Nanobody variants against a phosphate ABC transporter substrate-binding protein

Let's begin with a lysine. It sits on a helix of our target, a phosphate ABC transporter substrate-binding protein from Colwelliaceae, and our starting nanobody surrounds it with aromatic, hydroxyl and acidic side chains. Every structure and outcome here is a computed prediction, and none has been tested by experiment.

Here is the target: MNKLKLLLLSSCFTAFSSQAVTVIVHPSNADALDKKAVKKIFLGKTKKFPNGDEAIPIDLKSGQLRGDFLKAVVGKSESQFKAYWSKLVFTGKGQAPRSVDSEAEIVDLISKNPNLIGYVSDGAVNDSVKSVGQF

And here is the starting nanobody: EVQLVESGGGVVQPGGSLRLSCAASGFTFSKRPMYWYRQAAGIERELIAAISESGSTFYVDSVKGRFTISRDNSENTMYLQMNSLRAEDTGLYYCATTEFFEDENIKDYWGQGTLVTVSS

The predicted pose of the binder on its target:
């Protein structure tokens, strides 16, 4: 009976599709960015895209997506990331990424500024931004 | 070898006070920022206070006004004076320092921790 096979296929498809974190930039940004490049930008270890333009990371204030991004891409827990940036700011060695309340705000900001890089769930990506990778 | 040894933990009632100490060795204490971390049960360590080599301080909001970090460079010792203790201050308290490398990499060192229990 095809209903069980269709249900299993739909469950597998939807579960697989909904689990990835997508890194986004402005559509005019032609750079190819791997996980290491994104990590360096979010840790303040580099301040430029490969094309030489300023790269400004945008973070979420909280949530499961943020935790997933930090673990998968940056290799840090939320508390480790907070401590990392708190210590860099305290010692005058950097400025923490700007954080915003929602994925929609990330998409809106990035659609308007070619210097920004951020992350969203796959379902939040639209035609106003460019995906550089799922992680 | 960097070594950090915390002491001064214990059991205290809410509203009480404790003073933690951290004896440091294996590095030039006076030239390093020093930190206190706290770990409640089931939670990762969180940074709660910092003191620079020049004596400038930083506190997270949950302890600001109640905790005071200080250092004595002649004794290679850092302190945390904890006043107005609350049940949520219960946890393992770690002394730490951070080494900064070229290319903005950092490495943390900390000790075994000292337990603070604020019991009702």
């Amino acid at each position: 009976m095809n209903k069980l096979k269709l249900l299993l296929l739909s469950s597998c498809f939807t579960a697989f599709s909904s689990q990835a974190v997508t890194v986004i930039v402005h559509p005019s940004n032609a750079d190819a960015l791997d996980k290491k490049a994104v990590k360096k930008i979010f840790l303040g270890k580099t301040k430029k895209f490969p094309n030489g333009d300023e790269a400004i990371p945008i973070d979420l204030k909280s949530g499961q997506l943020r935790g997933d991004f930090l673990k998968a891409v940056v290799g840090k827990s939320e508390s480790q990331f907070k401590a990392y940036w708190s210590k860099l700011v305290f010692t005058g060695k950097g400025q923490a990424p700007r954080s915003v309340d929602s994925e929609a705000e990330i998409v809106d900001l990035i659609s308007k500024n070619p210097n920004l890089i951020g992350y969203v769930s796959d379902g939040a990506v639209n035609d106003s931004v460019k995906s550089v990778g799922q992680f | 070898e960097v070594q950090l040894v915390e002491s001064g933990g214990g059991v205290v009632q809410p509203g009480g006070s404790l003073r933690l100490s951290c004896a440091a060795s294996g590095f030039t204490f006076s030239k390093r920022p020093m930190y206190w971390y706290r770990q409640a049960a089931g939670i990762e360590r969180e940074l709660i206070a910092a003191i620079s080599e020049s004596g400038s301080t930083f506190y997270v909001d949950s302890v600001k006004g109640r905790f005071t970090i200080s250092r004595d460079n002649s004794e290679n010792t850092m302190y945390l004076q904890m006043n107005s203790l609350r049940a949520e201050d219960t946890g393992l308290y770690y002394c730490a320092t951070t080494e900064f490398f070229e290319d903005e990499n950092i490495k943390d060192y900390w000790g075994q921790g000292t337990l603070v229990t604020v019991s009702s």

We number each chain sequentially, without an antibody scheme, which makes our lysine K87. The binder's Y35 lies against it, Y37 and T98 hydrogen bond to it, and D108 forms a salt bridge with it. Nearby, A50, S52 and F58 of the binder's CDR2 loop gather around the target's F90. Each mutation goes into the best design so far, which we call the working design, and is judged against it.

1. We check D108W in silico, and it looks like a large downgrade. In the working design, this CDR3 aspartate pairs its negative charge with the target's K87. Tryptophan removes the charge and brings a bulky ring, and the nanobody no longer has a reliable predicted position on the target. Presumably the lysine needs its acidic partner, though crowding may contribute. We keep D108.

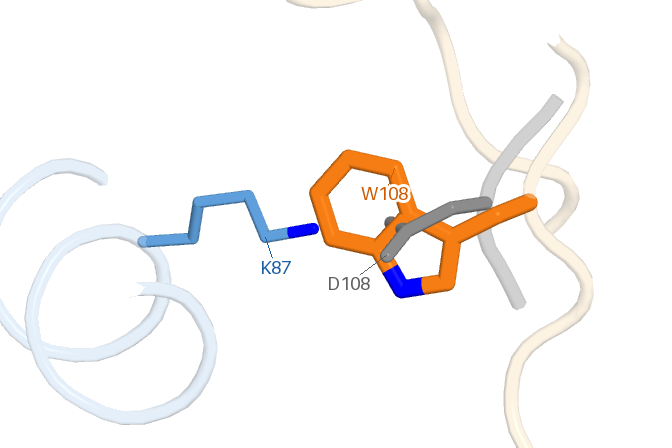
D108W is overlaid on the earlier pose beside target K87, with the old side chain in gray, the new one in orange and the target in blue. Throughout, dashed lines are the polar contacts of just the one model drawn; the text follows the consensus of the predictions, so the two can differ.

2. The modelled grip of the Y35R/E104D variant loosens sharply. Beforehand, Y35 in CDR1 rests against the target's K87, while E104 in CDR3 only grazes its K45 and Y84. Afterwards we have no trustworthy arrangement to inspect. Putting a positive arginine beside a lysine is a plausible cause, but the mutations arrive together and we cannot divide the blame. Neither goes forward.

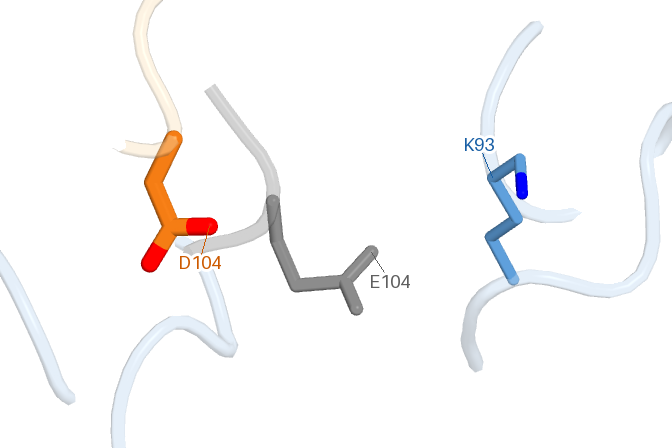
E104D is superimposed on the earlier pose, with target K93 drawn.

3. Next comes T98H, and predicted binding worsens greatly. This CDR3 threonine offers a small hydroxyl group as a hydrogen bond partner for the target's K87. Histidine can form hydrogen bonds too, but its ring probably fits poorly in the space around the lysine. The variant's placement is too uncertain to confirm that, and T98 stays.

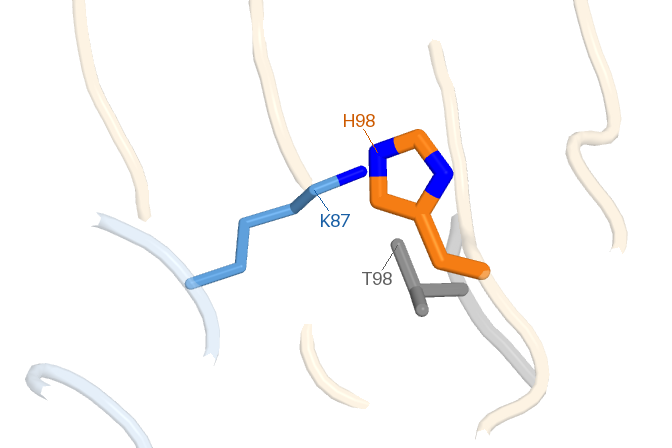
T98H is laid onto the earlier pose next to target K87.

4. F100N renders the binder far less potent in the prediction. The phenylalanine, also in CDR3, lies against the target's L88, T91 and K93, which together offer a good deal of hydrocarbon surface. With the smaller, polar asparagine, no dependable binding mode emerges. We can infer that this patch prefers a broad, nonpolar cover, and we retain F100.

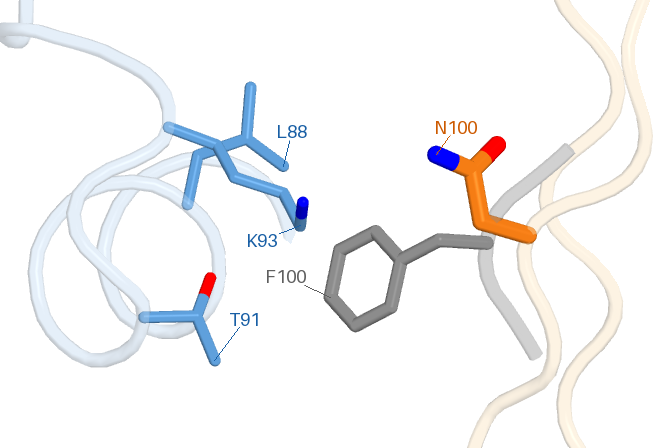
F100N appears on the earlier pose among target L88, T91 and K93.

5. Now, when it comes to S56T, computed binding gets worse. S56 sits in CDR2 and only brushes the target's F90. Threonine adds just a methyl group, yet the complex can no longer be placed with confidence. So faint a contact does not explain the loss. We stay with serine.

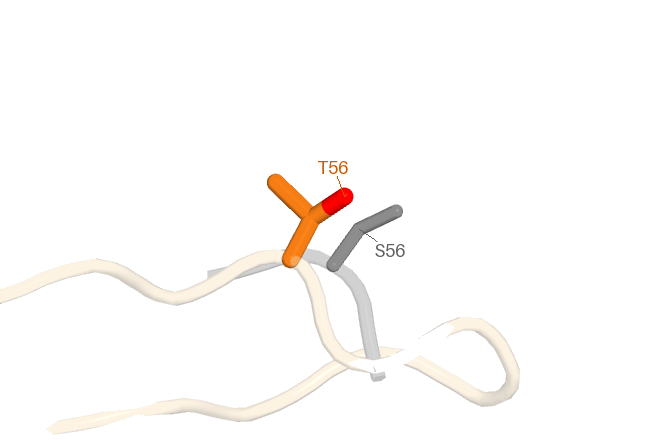
S56T is shown with no target residue near enough to draw.

6. For the Y35L variant, we'd expect binding to be much weaker than the working design's. This time the CDR1 tyrosine changes alone, and the variant has no convincing pose. Leucine remains hydrophobic, but it lacks both the hydroxyl and the flat aromatic face. An aromatic ring suits a lysine's long chain and positive tip, which may be why the target's K87 favors tyrosine here. Y35 remains.

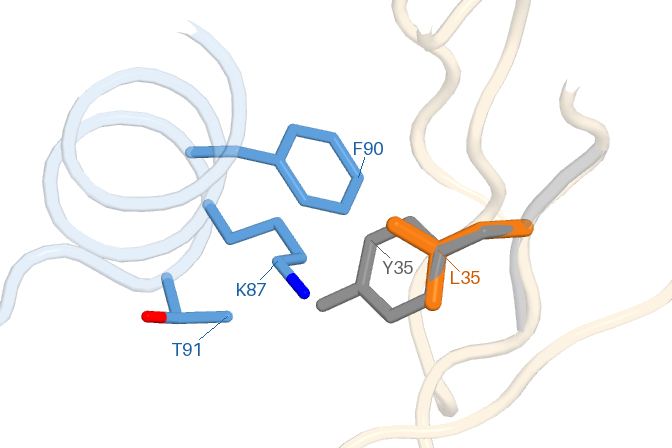
Y35L is overlaid on the earlier pose with target K87, F90 and T91.

7. Checked computationally, I106S looks like a major step down. The isoleucine in CDR3 leans on the ring of the target's Y84, and with serine the docking becomes uncertain. A reasonable reading is that serine is too short to reach that surface, so the loop loses a support. The working design is unchanged.

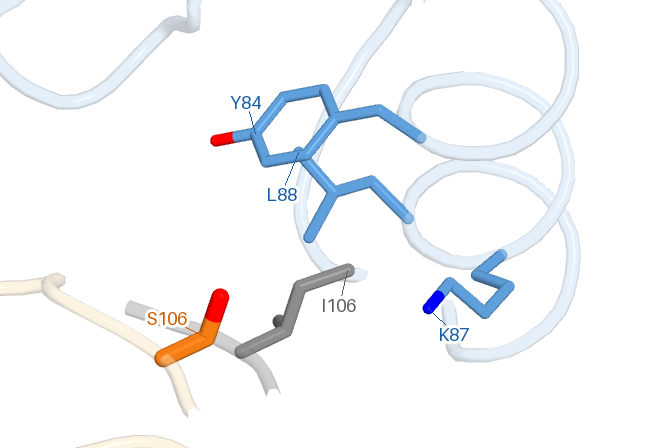
I106S is shown with target Y84, K87 and L88.

8. The predicted hold of the I51F/T57I variant slackens a great deal. Both original residues belong to CDR2 and make only glancing contact with the target's F90, and the variant gives us no reliable complex. Larger side chains might distort the loop around F90, but the contacts establish neither that nor which mutation is responsible. We leave both behind.

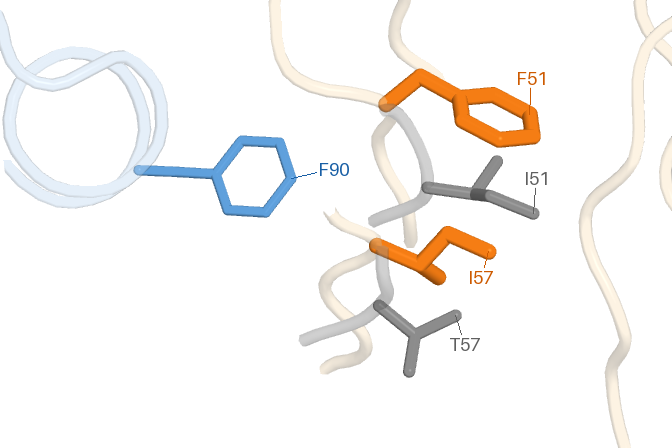
I51F/T57I is shown near target F90.

9. We turn to E104K, and modelled binding improves. The glutamate in CDR3 hardly meets the target's K45 and Y84. The lysine hydrogen bonds to the backbone of the target's G44, nestles against G44 and L88, and makes a backbone hydrogen bond to Y84. Its long, flexible chain and terminal amine seem to seat the loop more closely, though that need not mean the position requires a positive charge. E104K enters the working design.

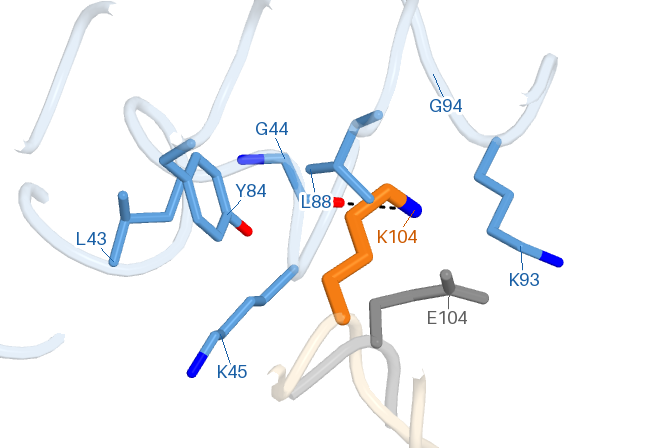
E104K is shown among target L43, G44, K45, Y84, L88, K93 and G94.

10. T57M/D108Y leaves the nanobody a far poorer binder by prediction. T57 in CDR2 merely skims the target's F90, whereas D108 supplies the salt bridge to its K87. The variant has no well-defined pose. Trading that acid for an aromatic ring echoes D108W and is the likelier cause, although we cannot clear the methionine. Neither mutation is kept.

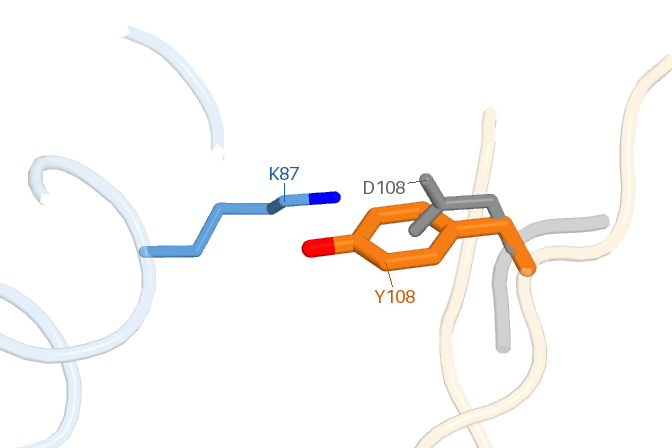
D108Y is superimposed on the earlier pose beside target K87.

11. When it comes to I106E, predicted binding gets better. In the current working design, the isoleucine only grazes the target's Y84 and K87. Glutamate lies against Y84 and forms salt bridges with the target's K76 and K87, so it apparently has the reach that serine lacks, plus a charge that suits these lysines. Its neighbors adjust as well: the binder's T98 now presses on K87, its F100 gains Y84 and leaves T91, and its framework E44 loses touch with the target's Q80. We carry I106E forward alongside E104K.

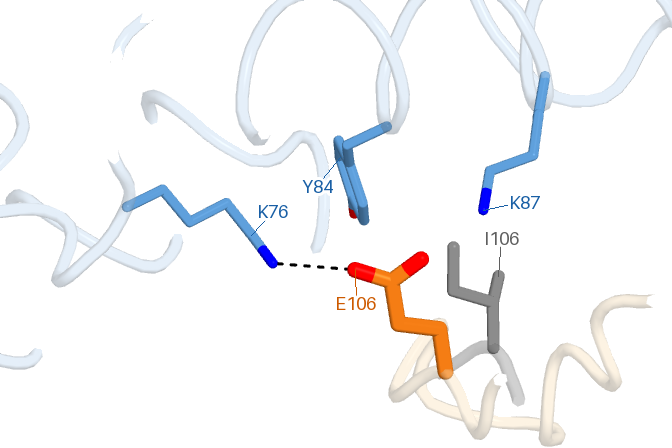
I106E is shown with target K76, Y84 and K87.

12. For S52K/T98V, we'd expect much weaker binding than the working design offers. S52 in CDR2 sits against the target's F90, and T98 both touches and hydrogen bonds to its K87. The variant cannot be positioned reliably. Valine keeps threonine's shape but has no hydroxyl, while lysine puts a long, charged chain where a small one meets the F90 ring. Either could do the damage, and we adopt neither.

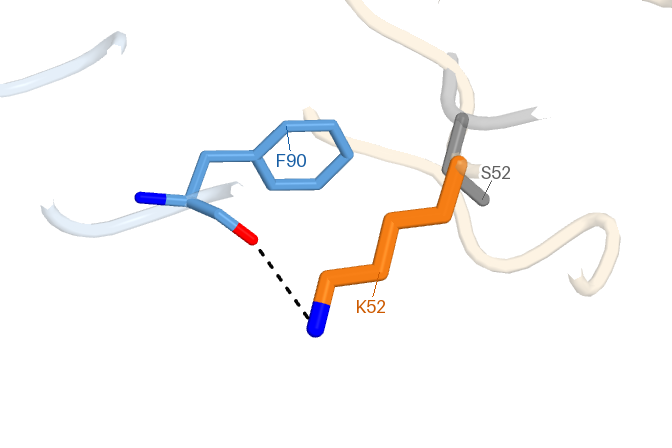
S52K is shown next to target F90.

13. We check I51F alone in silico, and it looks like a severe downgrade. Again no credible pose appears, so in this background the mutation does harm without T57I. The isoleucine scarcely reaches the target's F90, and lost contact is therefore a poor explanation. Perhaps the bigger ring upsets the nanobody's own packing beneath CDR2. I51 stays.

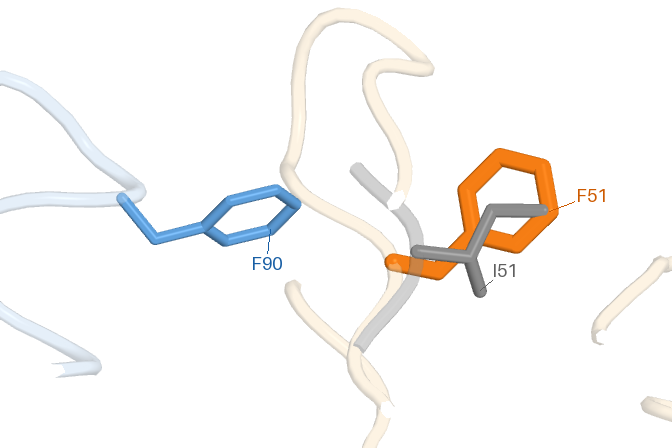
I51F is laid onto the earlier pose near target F90.

14. The computed grip of the F58L variant neither tightens nor loosens appreciably. Phenylalanine at this CDR2 position rests on the target's F90, and leucine does the same. That suggests hydrophobic contact is enough here, with no special need for one ring to meet another. Without a gain, the working design keeps F58.

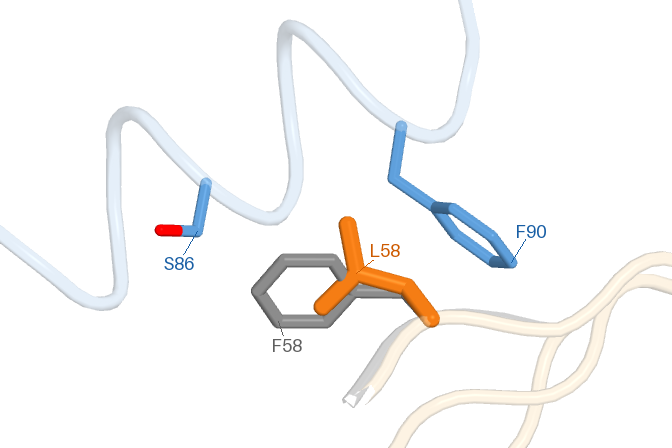
F58L is shown with target S86 and F90.

15. Our next mutation is D108E, and predicted binding holds. Glutamate is longer than aspartate by one methylene group, yet it preserves the salt bridge to the target's K87. Set beside the aromatic replacements, this suggests that the charge matters more than the exact length. We continue with D108.

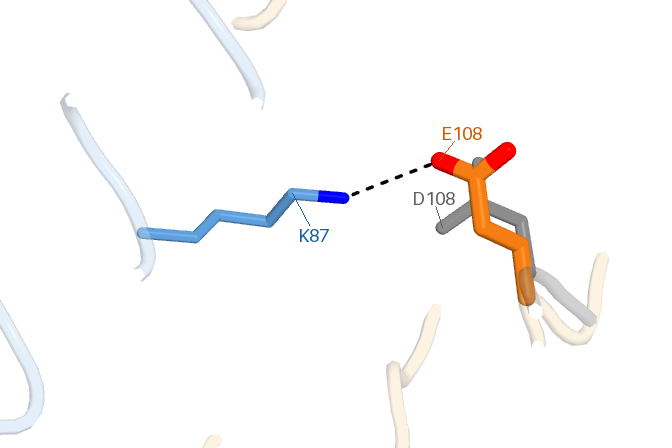
D108E is shown beside target K87.

16. F100W/K104E renders the binder more potent in the model. Tryptophan covers the same target residues that phenylalanine now does, Y84, K87 and L88, with a larger ring. Back as glutamate, position 104 gives up its hydrogen bond to the target's G44 and its packing against K45 and L88, and makes a backbone hydrogen bond to K45. Around it, the binder's F101 gains a backbone hydrogen bond to K45, and its N105 switches from K45 to the target's K39. The binder's E44 settles against target S79, while T98 loses its packing on K87 and E106 its salt bridge to that lysine. The larger ring and the rearranged loop may work together, but nothing isolates either mutation. Both go forward.

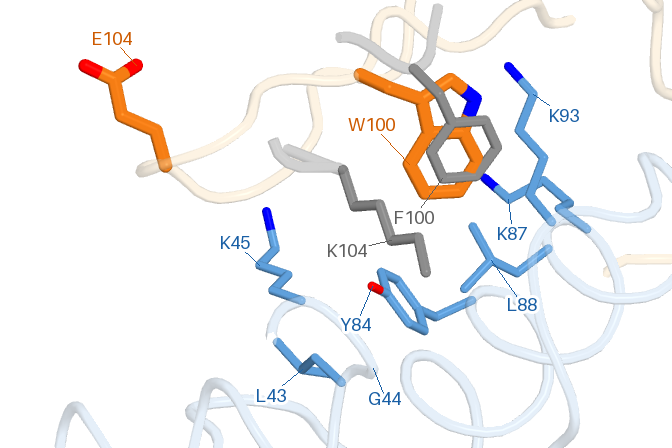
F100W/K104E is shown among target L43, G44, K45, Y84, K87, L88 and K93.

17. Now, with S56W/E104D, modelled binding gets worse. Tryptophan at CDR2 position 56 only brushes the target's F90, just as serine does, so its bulk buys no real contact. The shorter aspartate in CDR3 keeps the backbone hydrogen bond to the target's K45. These contacts leave the decline unexplained, and we take neither mutation.

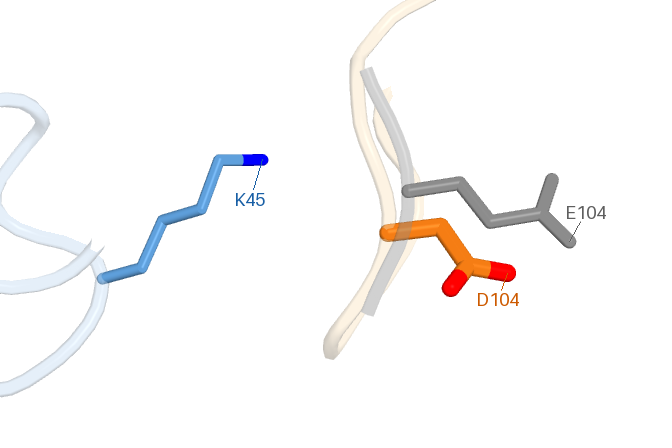
E104D is shown with target K45.

18. For the N105E variant, we'd expect binding on par with the working design's. The CDR3 asparagine hydrogen bonds to the target's K39, and glutamate replaces that with salt bridges to K39 and K76. Why no gain? Possibly the cost of pulling water away from the charges, or of placing another acid between the binder's E104 and E106, offsets the attraction. We keep N105.

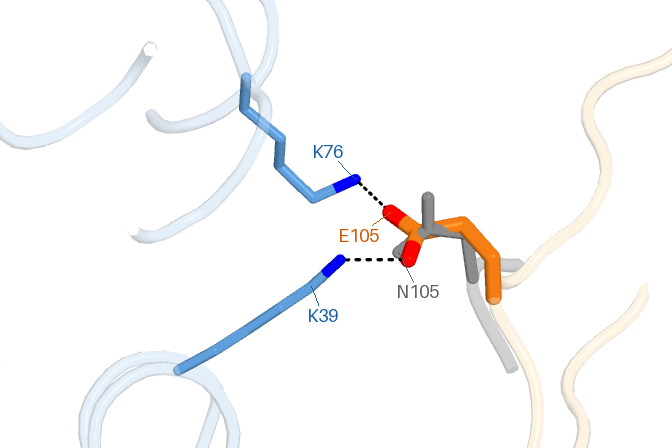
N105E is shown with target K39 and K76.

The best of the series is design 16, which has a confidently modelled interface and is predicted to bind far better than the start. Because position 104 returns to glutamate, it differs from the starting nanobody only by F100W/I106E.

Here is its sequence: EVQLVESGGGVVQPGGSLRLSCAASGFTFSKRPMYWYRQAAGIERELIAAISESGSTFYVDSVKGRFTISRDNSENTMYLQMNSLRAEDTGLYYCATTEWFEDENEKDYWGQGTLVTVSS

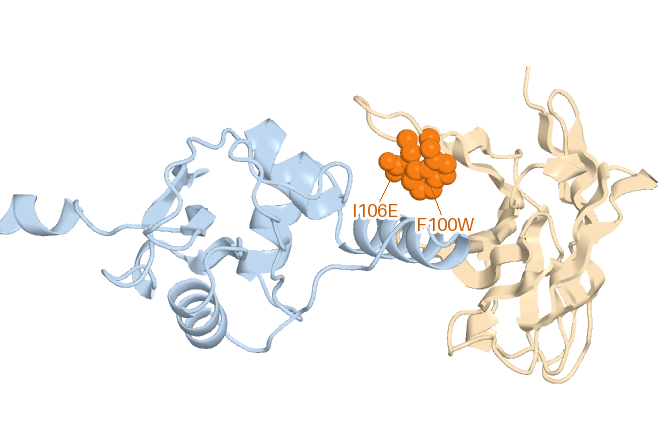
The whole final complex shows the target in pale blue and the binder in pale orange, with the F100W/I106E side chains as orange spheres.

So what does this target want from a binder? The predictions favor a close-fitting surround for its K87: tyrosines at binder positions 35 and 37, a small hydroxyl side chain at 98, and an acid at 108, either aspartate or glutamate. They favor a large aromatic residue at 100 over the target's Y84 and L88, and glutamate at 106, long enough to lie against Y84 and pair with K76. Around the target's F90, the best design keeps small residues at 50 and 52 and a hydrophobic one at 58, where leucine serves about as well as phenylalanine.

Binder positions 104 and 105 allow more choice, with lysine or glutamate at 104 depending on the rest of the loop, and asparagine or glutamate at 105. The binder's P33, E44, R45 and L47 also meet the target, but no design varies them. The predictions argue against aromatic bulk at 98 or 108, against giving up the tyrosine at 35, against short polar residues at 100 or 106, and against enlarging 51 or 56, even though those CDR2 positions hardly touch the target.